Target, a bacterial tautomerase family protein: MPLTKISAPRHLSSSQVQALAAAVQDGLVKTCNVPPKDLFQLITRFDTDEIILDPHFGGVNRSKDACVIEVVFLLGRTDDQKRALFRHVAEQASLAGFRADDIMITLIENSKMDWSLGLGLAYADLHAKAK

Starting design, a 75-residue minibinder: SYIEQLERLLRAAKKYGDDEDVAQVQANLDELRASGGSAEPFNERAVKTYAREFKQVAGDEKNEDLDFLFKEFNL

Predicted structure:
């Protein structure tokens, strides 16, 4: 069950940012075994002086359109799943007019004990029904 | 072996985990098998974490795969 956070420049169109959000969710479903119904996204827009990214770190040429995508999900995705996710998101974002240089993704892995989905209960303490 | 550890974990996931857990343990086992059981694709942190989570679901129920994994990783 992932939580996706997208930090996007304010000047990008709503449709472009929504296309990026959809690309991330589709990538999680297709490459990382995320159930299609597990959709949790936060999208935040930033003025130009509020999003500061080194333009060349990592061998890229970032423009003012650059976005940062953070995904928090449960541990256990393989290196190949992560490679496929990065590739999928960049490819789908390109169809929406993004440059690959402008798509920065970081993954944060934790455990069910690191989540409370509500009610002050740890996710690890919830039992799947019908088991 | 690493392959045996993941095979035991997969059996535990099928019993105590959700569908995502099963899919992910299977994906890890598949990649480990493709490597010939080398250490590089073996994600020890994930294996320990799954085993503890499945043991929490199992509670007092005896399970020899979880017992093996707990002893192997000193959990």

The site includes the target's N33, its loop from L75 to T78, K112 and the stretch around D125. The binder meets it mainly through helices 2 and 3. Every structure and binding change here is a computed prediction, not an observation. Each mutant is built on the current lead and compared with it.

Q: Is A27S with Q56R expected to increase the binder's affinity for the target?

A: Yes, an increase is expected, and this mutant becomes the lead. In helix 2, A27 only grazes the target, whereas serine's hydroxyl hydrogen-bonds to target N33. In helix 3, R56 trades glutamine's hydrogen bond to target D125 for contact with M113 and A124. Either mutation could be responsible.

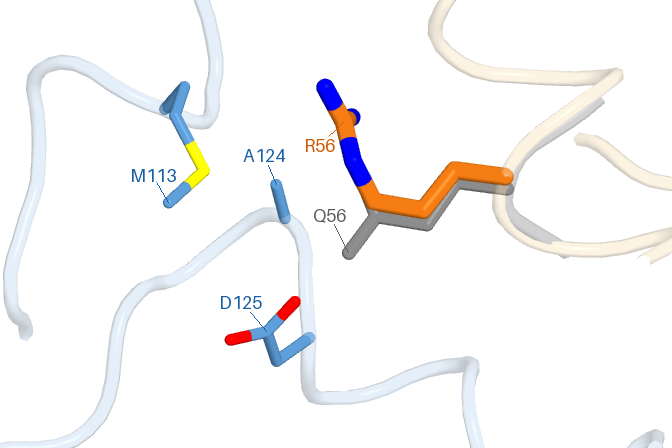
Q56R beside target M113, A124 and D125, with the old side chain gray, the new one orange and target residues blue. The close-ups each come from a single predicted structure, whose polar contacts are dashed; the discussion ignores those that don't recur across predictions.

Q: True or false: E53L with R56I strengthens predicted binding.

A: False; predicted binding gets much weaker. In the lead, helix 3's E53 lies against target K112 and hydrogen-bonds to its backbone, while R56 touches M113 and A124. Two hydrophobic replacements may suit this partly charged patch poorly, but the mutant cannot be placed reliably.

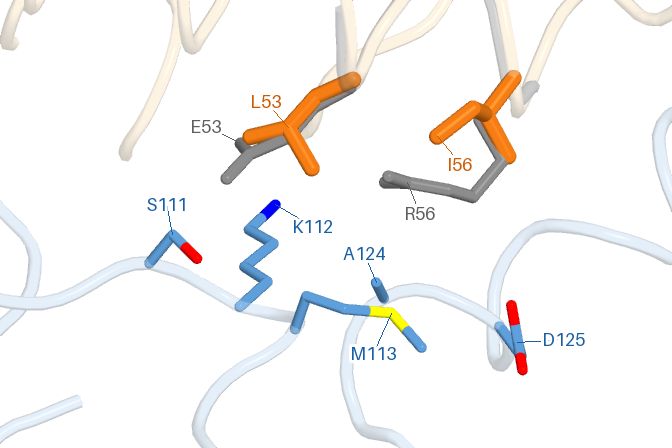
E53L and R56I laid onto the lead's pose, near target K112, M113, A124 and D125.

Q: Is E31N with R45F a predicted gain or loss for binding?

A: Seemingly a loss. In helix 2, N31 escapes the like charge of target D80 but gives up glutamate's hydrogen bond to T78. In helix 3, F45 rests on target L75, which arginine only brushed. The lost bond may outweigh both benefits.

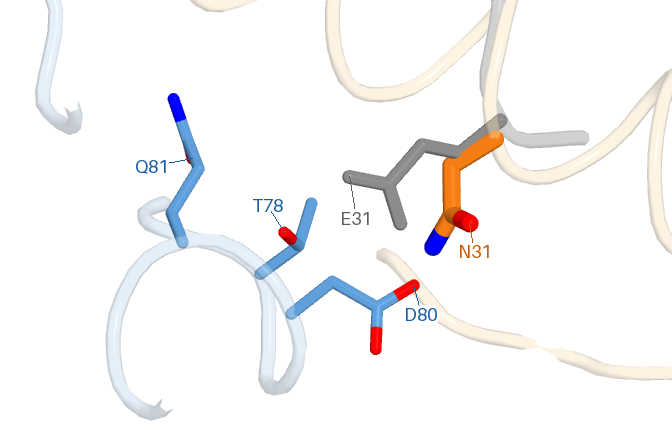
E31N near target T78, D80 and Q81.

Q: Would V57Q be expected to help or hurt the interaction?

A: Help, so it is carried forward. Valine in helix 3 simply leans on target H127. Glutamine keeps that contact, reaches A128 and hydrogen-bonds to the backbone of A124, L126 and A128. A longer side chain with an amide tip seems to suit this exposed backbone.

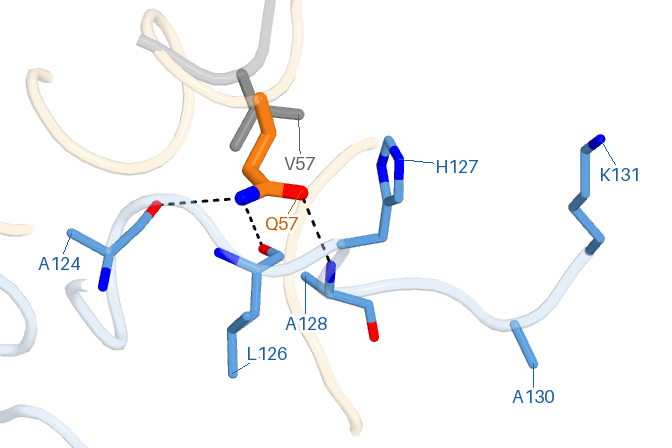
V57Q with target A124, L126, H127 and A128.

Q: Label A13L with E20Q as gain, loss or neutral for predicted binding.

A: A large loss. A13, in helix 1, hardly meets target K129. E20, in helix 2, forms a salt bridge with target R77 and a hydrogen bond to M1's backbone, despite acidic D38 nearby. Removing its charge may be costly, or leucine may be too bulky; the mutant's position is too uncertain to tell.

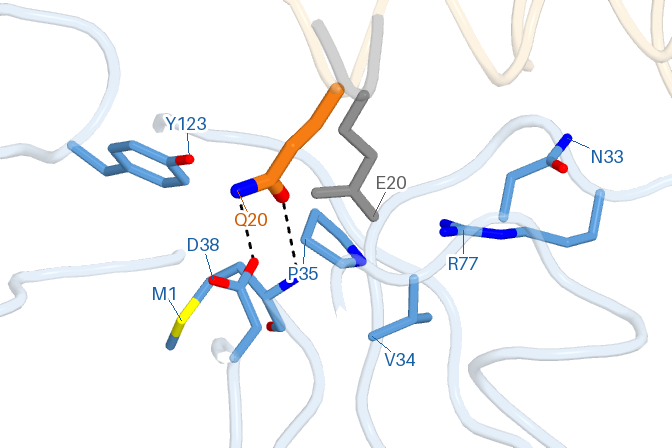
E20Q near target M1, P35, D38 and R77.

Q: Are S27A, Y50F and R56Q together expected to raise affinity?

A: No; a decrease is expected. Removing hydroxyls costs position 27 its hydrogen bond to target N33, and position 50, in helix 3, its bond to target L75's backbone. Q56 hydrogen-bonds to target D125 and A124's backbone, apparently without compensating.

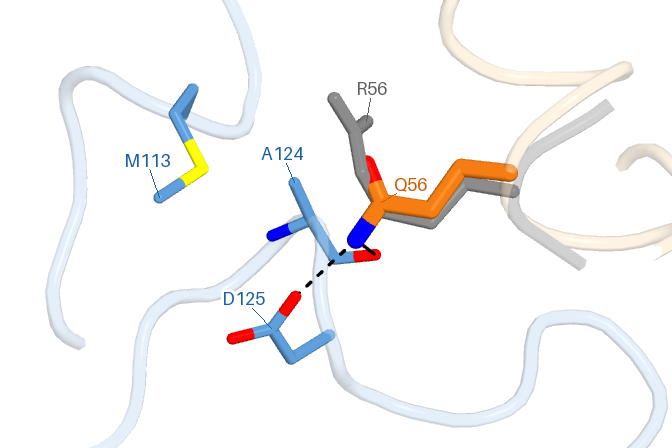
R56Q beside target M113, A124 and D125.

Q: True or false: D18E with A46M improves binding in the model.

A: True, modelled binding improves, and both are kept. In the loop before helix 2, the longer E18 retains the salt bridge to target K112 and adds a hydrogen bond to Y123. In helix 3, methionine settles against target L75 and G76, which alanine scarcely reached. Extra reach plausibly helps at both positions.

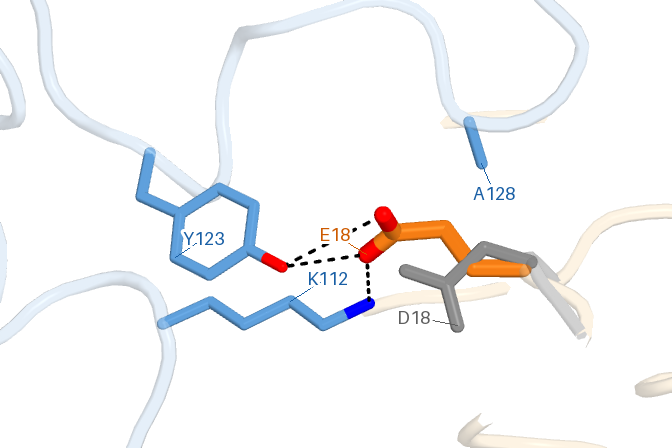
D18E with target K112, Y123 and A128.

Q: Does N43D look like a gain or a loss for computed binding?

A: Seemingly neither, so the lead stays. This loop residue only skims target G76 as either amide or acid. Binder Q24 loses its hydrogen bond to target R77, at no evident cost.

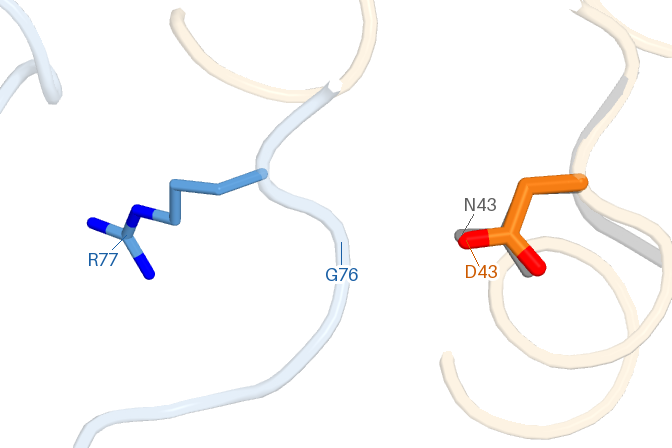
N43D near target G76 and R77.

Q: Would D19E, P41H and N43D together be predicted to help or hurt?

A: Help, and all three join the lead. Position 19 in helix 2 and loop position 41 make no lasting target contact before or after, and D43 still skims target G76. The contacts do not explain the gain.

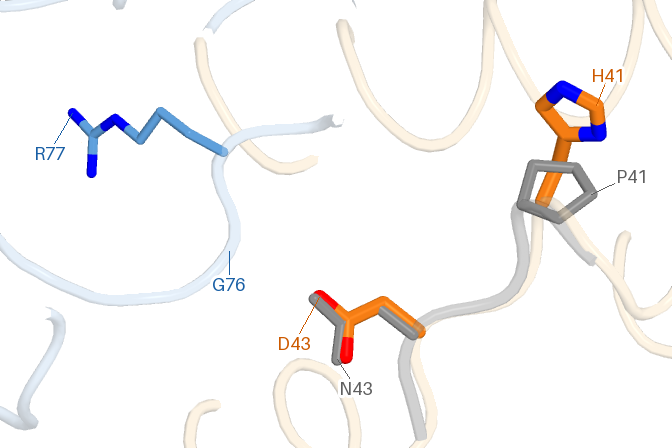
N43D and P41H, with target G76 and R77.

Q: Is Q24E best labelled a predicted gain, a loss or neutral?

A: A large loss. From helix 2, Q24 hydrogen-bonds to target N33, R77, Q81 and the backbone of G76. Glutamate forms a salt bridge with R77 but drops the backbone bond. This spot probably needs an amide, which can donate hydrogen bonds as well as accept them.

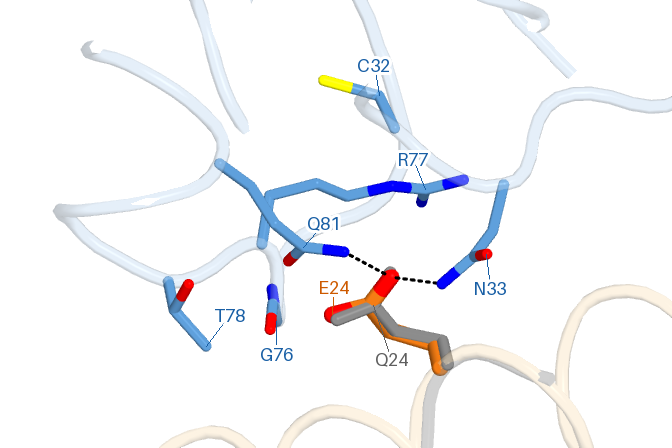
Q24E among target N33, G76, R77 and Q81.

Q: Is R45E expected to increase affinity?

A: No; little change is expected, and the lead stays. In the current lead, R45 rests on target L75 and forms a salt bridge with E109. Glutamate loses the bridge and only grazes L75, suggesting these contacts contribute little.

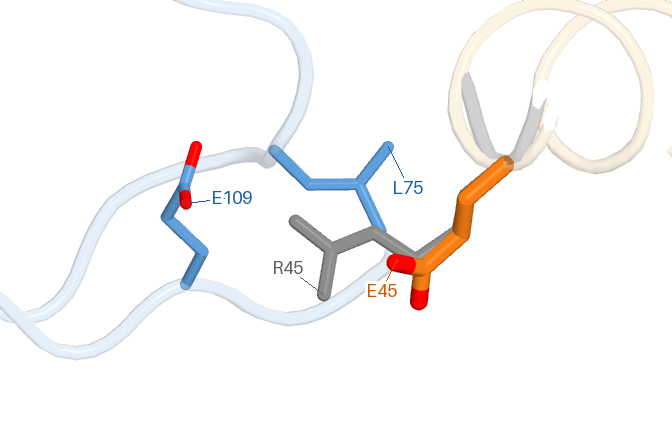
R45E near target L75 and E109.

Q: True or false: R56E strengthens computed binding.

A: False; computed binding gets weaker. R56 now touches target A124 and forms a salt bridge with D125. Glutamate instead puts a negative charge beside D125, so attraction probably turns to repulsion.

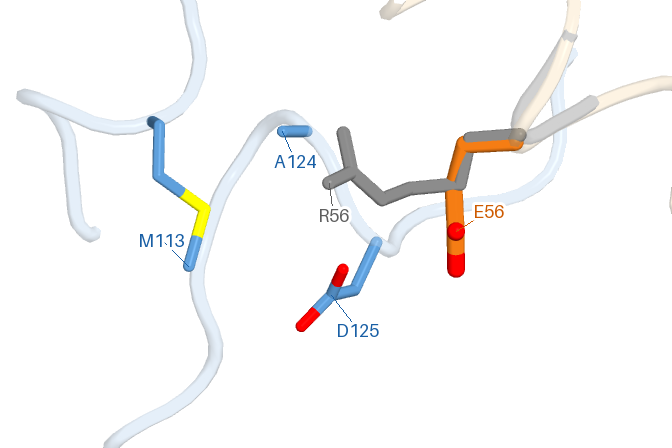
R56E beside target M113, A124 and D125.

Q: Would you call Y50Q with Q57H a predicted gain or loss?

A: Seemingly a large loss. Tyrosine lies against target L75 and bonds to its backbone, whereas Q50 makes no sustained contact. H57 still touches target H127 but lacks glutamine's backbone bonds to L126 and A128. Either loss could matter.

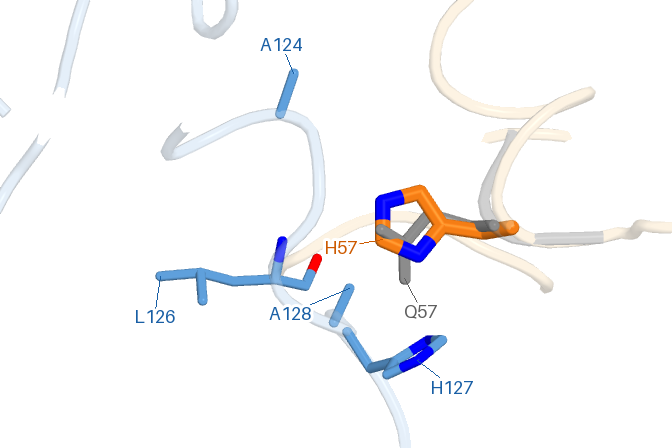
Q57H with target L126, H127 and A128.

Q: Would T49S, Y50E and E64D together help or hurt in the model?

A: Hurt, badly. In helix 3, S49 lacks threonine's methyl group and loosens contact with target L75, while E50 loses tyrosine's hold on that residue. Position 64, in helix 4, stays clear of the target. Uncovering the hydrophobic L75 is a likely cause.

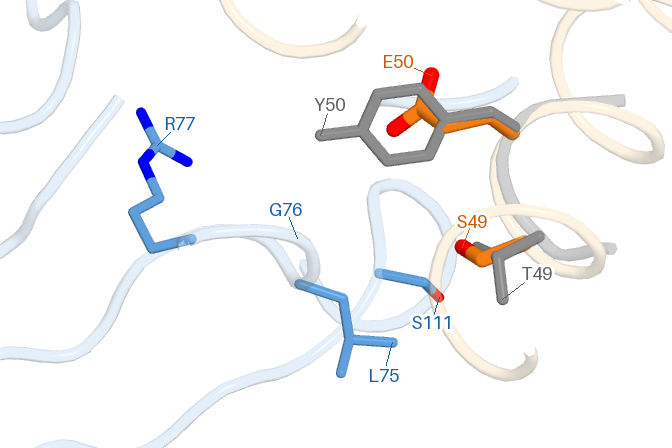
Y50E and T49S near target L75, G76 and S111.

Q: Label E18K with T49W as gain, loss or neutral for modelled binding.

A: A large loss. K18 replaces the salt bridge to target K112 with a like-charge encounter and loses Y123. Bulky W49 lies against target S111 and K112 instead of L75. Binder E20 and Y50 also lose bonds, suggesting a wider disturbance from either mutation.

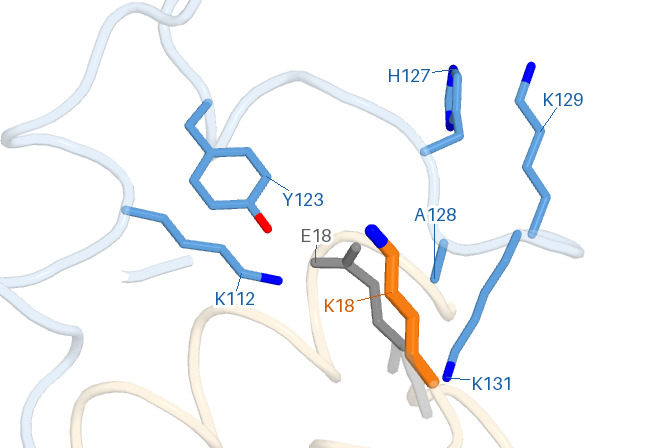
E18K near target K112, Y123 and A128.

Q: Is Q24T expected to increase affinity?

A: No; a large decrease is expected. Threonine touches target G76 but makes none of glutamine's hydrogen bonds, probably because it is too short. A new bond from binder S27 to target Q81 does not make up the difference.

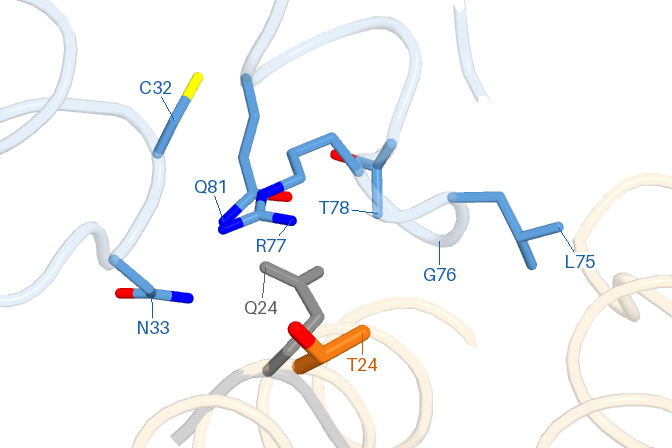
Q24T among target N33, G76, R77 and Q81.

Q: True or false: E18D, E19D and Q57V together strengthen predicted binding.

A: False; predicted binding weakens. D18 keeps the salt bridge to target K112 but loses Y123, and V57 gives up the bonds to the target's backbone. Position 19 still makes no lasting contact. The result fits the earlier gain from V57Q, though no mutation is isolated here.

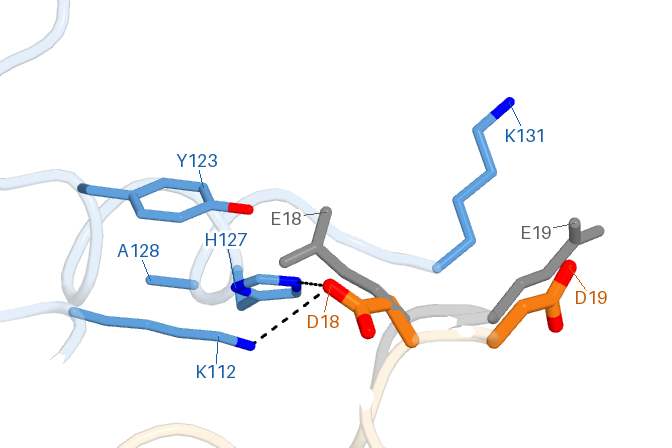
E18D and E19D, with target K112, Y123 and A128.

Q: Is E18D with M46S a gain or a loss, as computed?

A: Seemingly a large loss. D18 again misses target Y123. The small, polar S46 gives up methionine's contact with target L75, and binder Y50 no longer rests against it either. Methionine may help organize this hydrophobic patch, though the two effects cannot be separated.

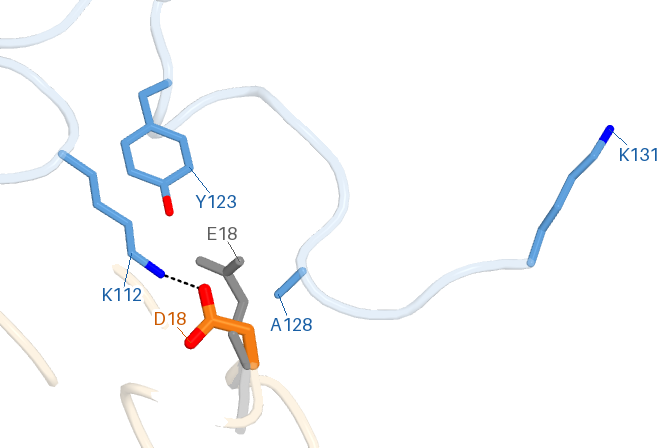
E18D near target K112, Y123 and A128.

Q: Would K15G be expected to help or hurt?

A: Neither, really, so the lead stays. Position 15, in helix 1, only brushes target K129 as lysine or glycine, so its side chain seems to add little.

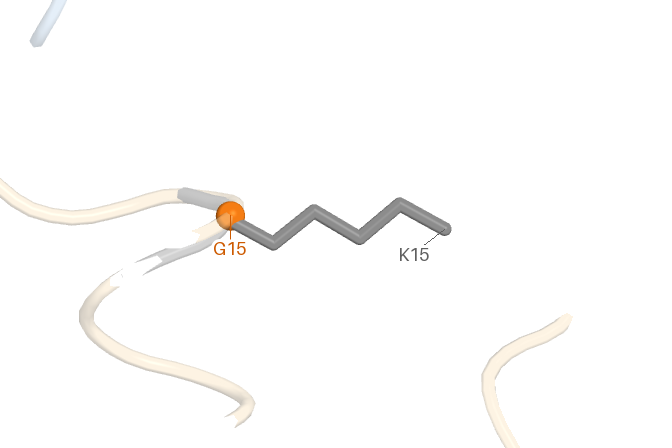
K15G, with no target residue close enough to be drawn.

The best design carries D18E, D19E, A27S, P41H, N43D, A46M, Q56R and V57Q. It has a confidently modelled interface and is predicted to bind far better than the start.

Final design: SYIEQLERLLRAAKKYGEEEDVAQVQSNLDELRASGGSAEHFDERMVKTYAREFKRQAGDEKNEDLDFLFKEFNL

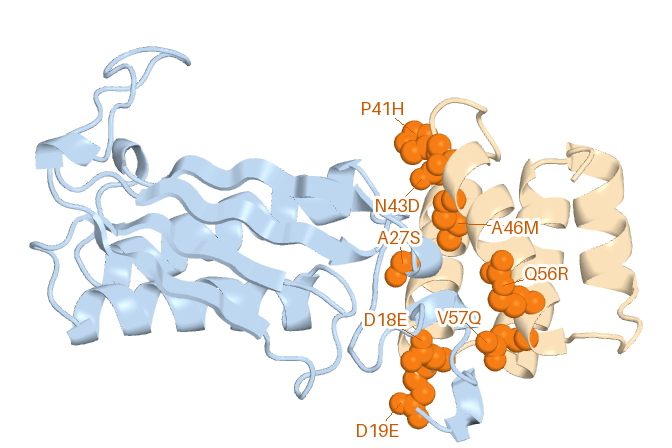
The final complex, with the target pale blue, the binder pale orange and side chains that differ from the start as orange spheres.

The clearest predictions favor glutamine at binder position 24, among target N33, G76, R77 and Q81, and at 57, along the backbone from L126 to A128. At 56 they favor arginine over an acid, facing target D125.

Combined mutations give less certain support for glutamate at binder positions 18 and 53 by target K112, at 20 by R77 and at 31 by T78. They also favor serine at 27 for target N33, and binder M46, T49 and Y50 around target L75. Positions 15, 43 and 45 tolerate the changes tried.

The predictions argue against an acid or a short side chain at 24, an acid at 56, lysine at 18, and stripping hydrophobic cover from target L75. A new salt bridge appears to be no substitute for a well-placed amide.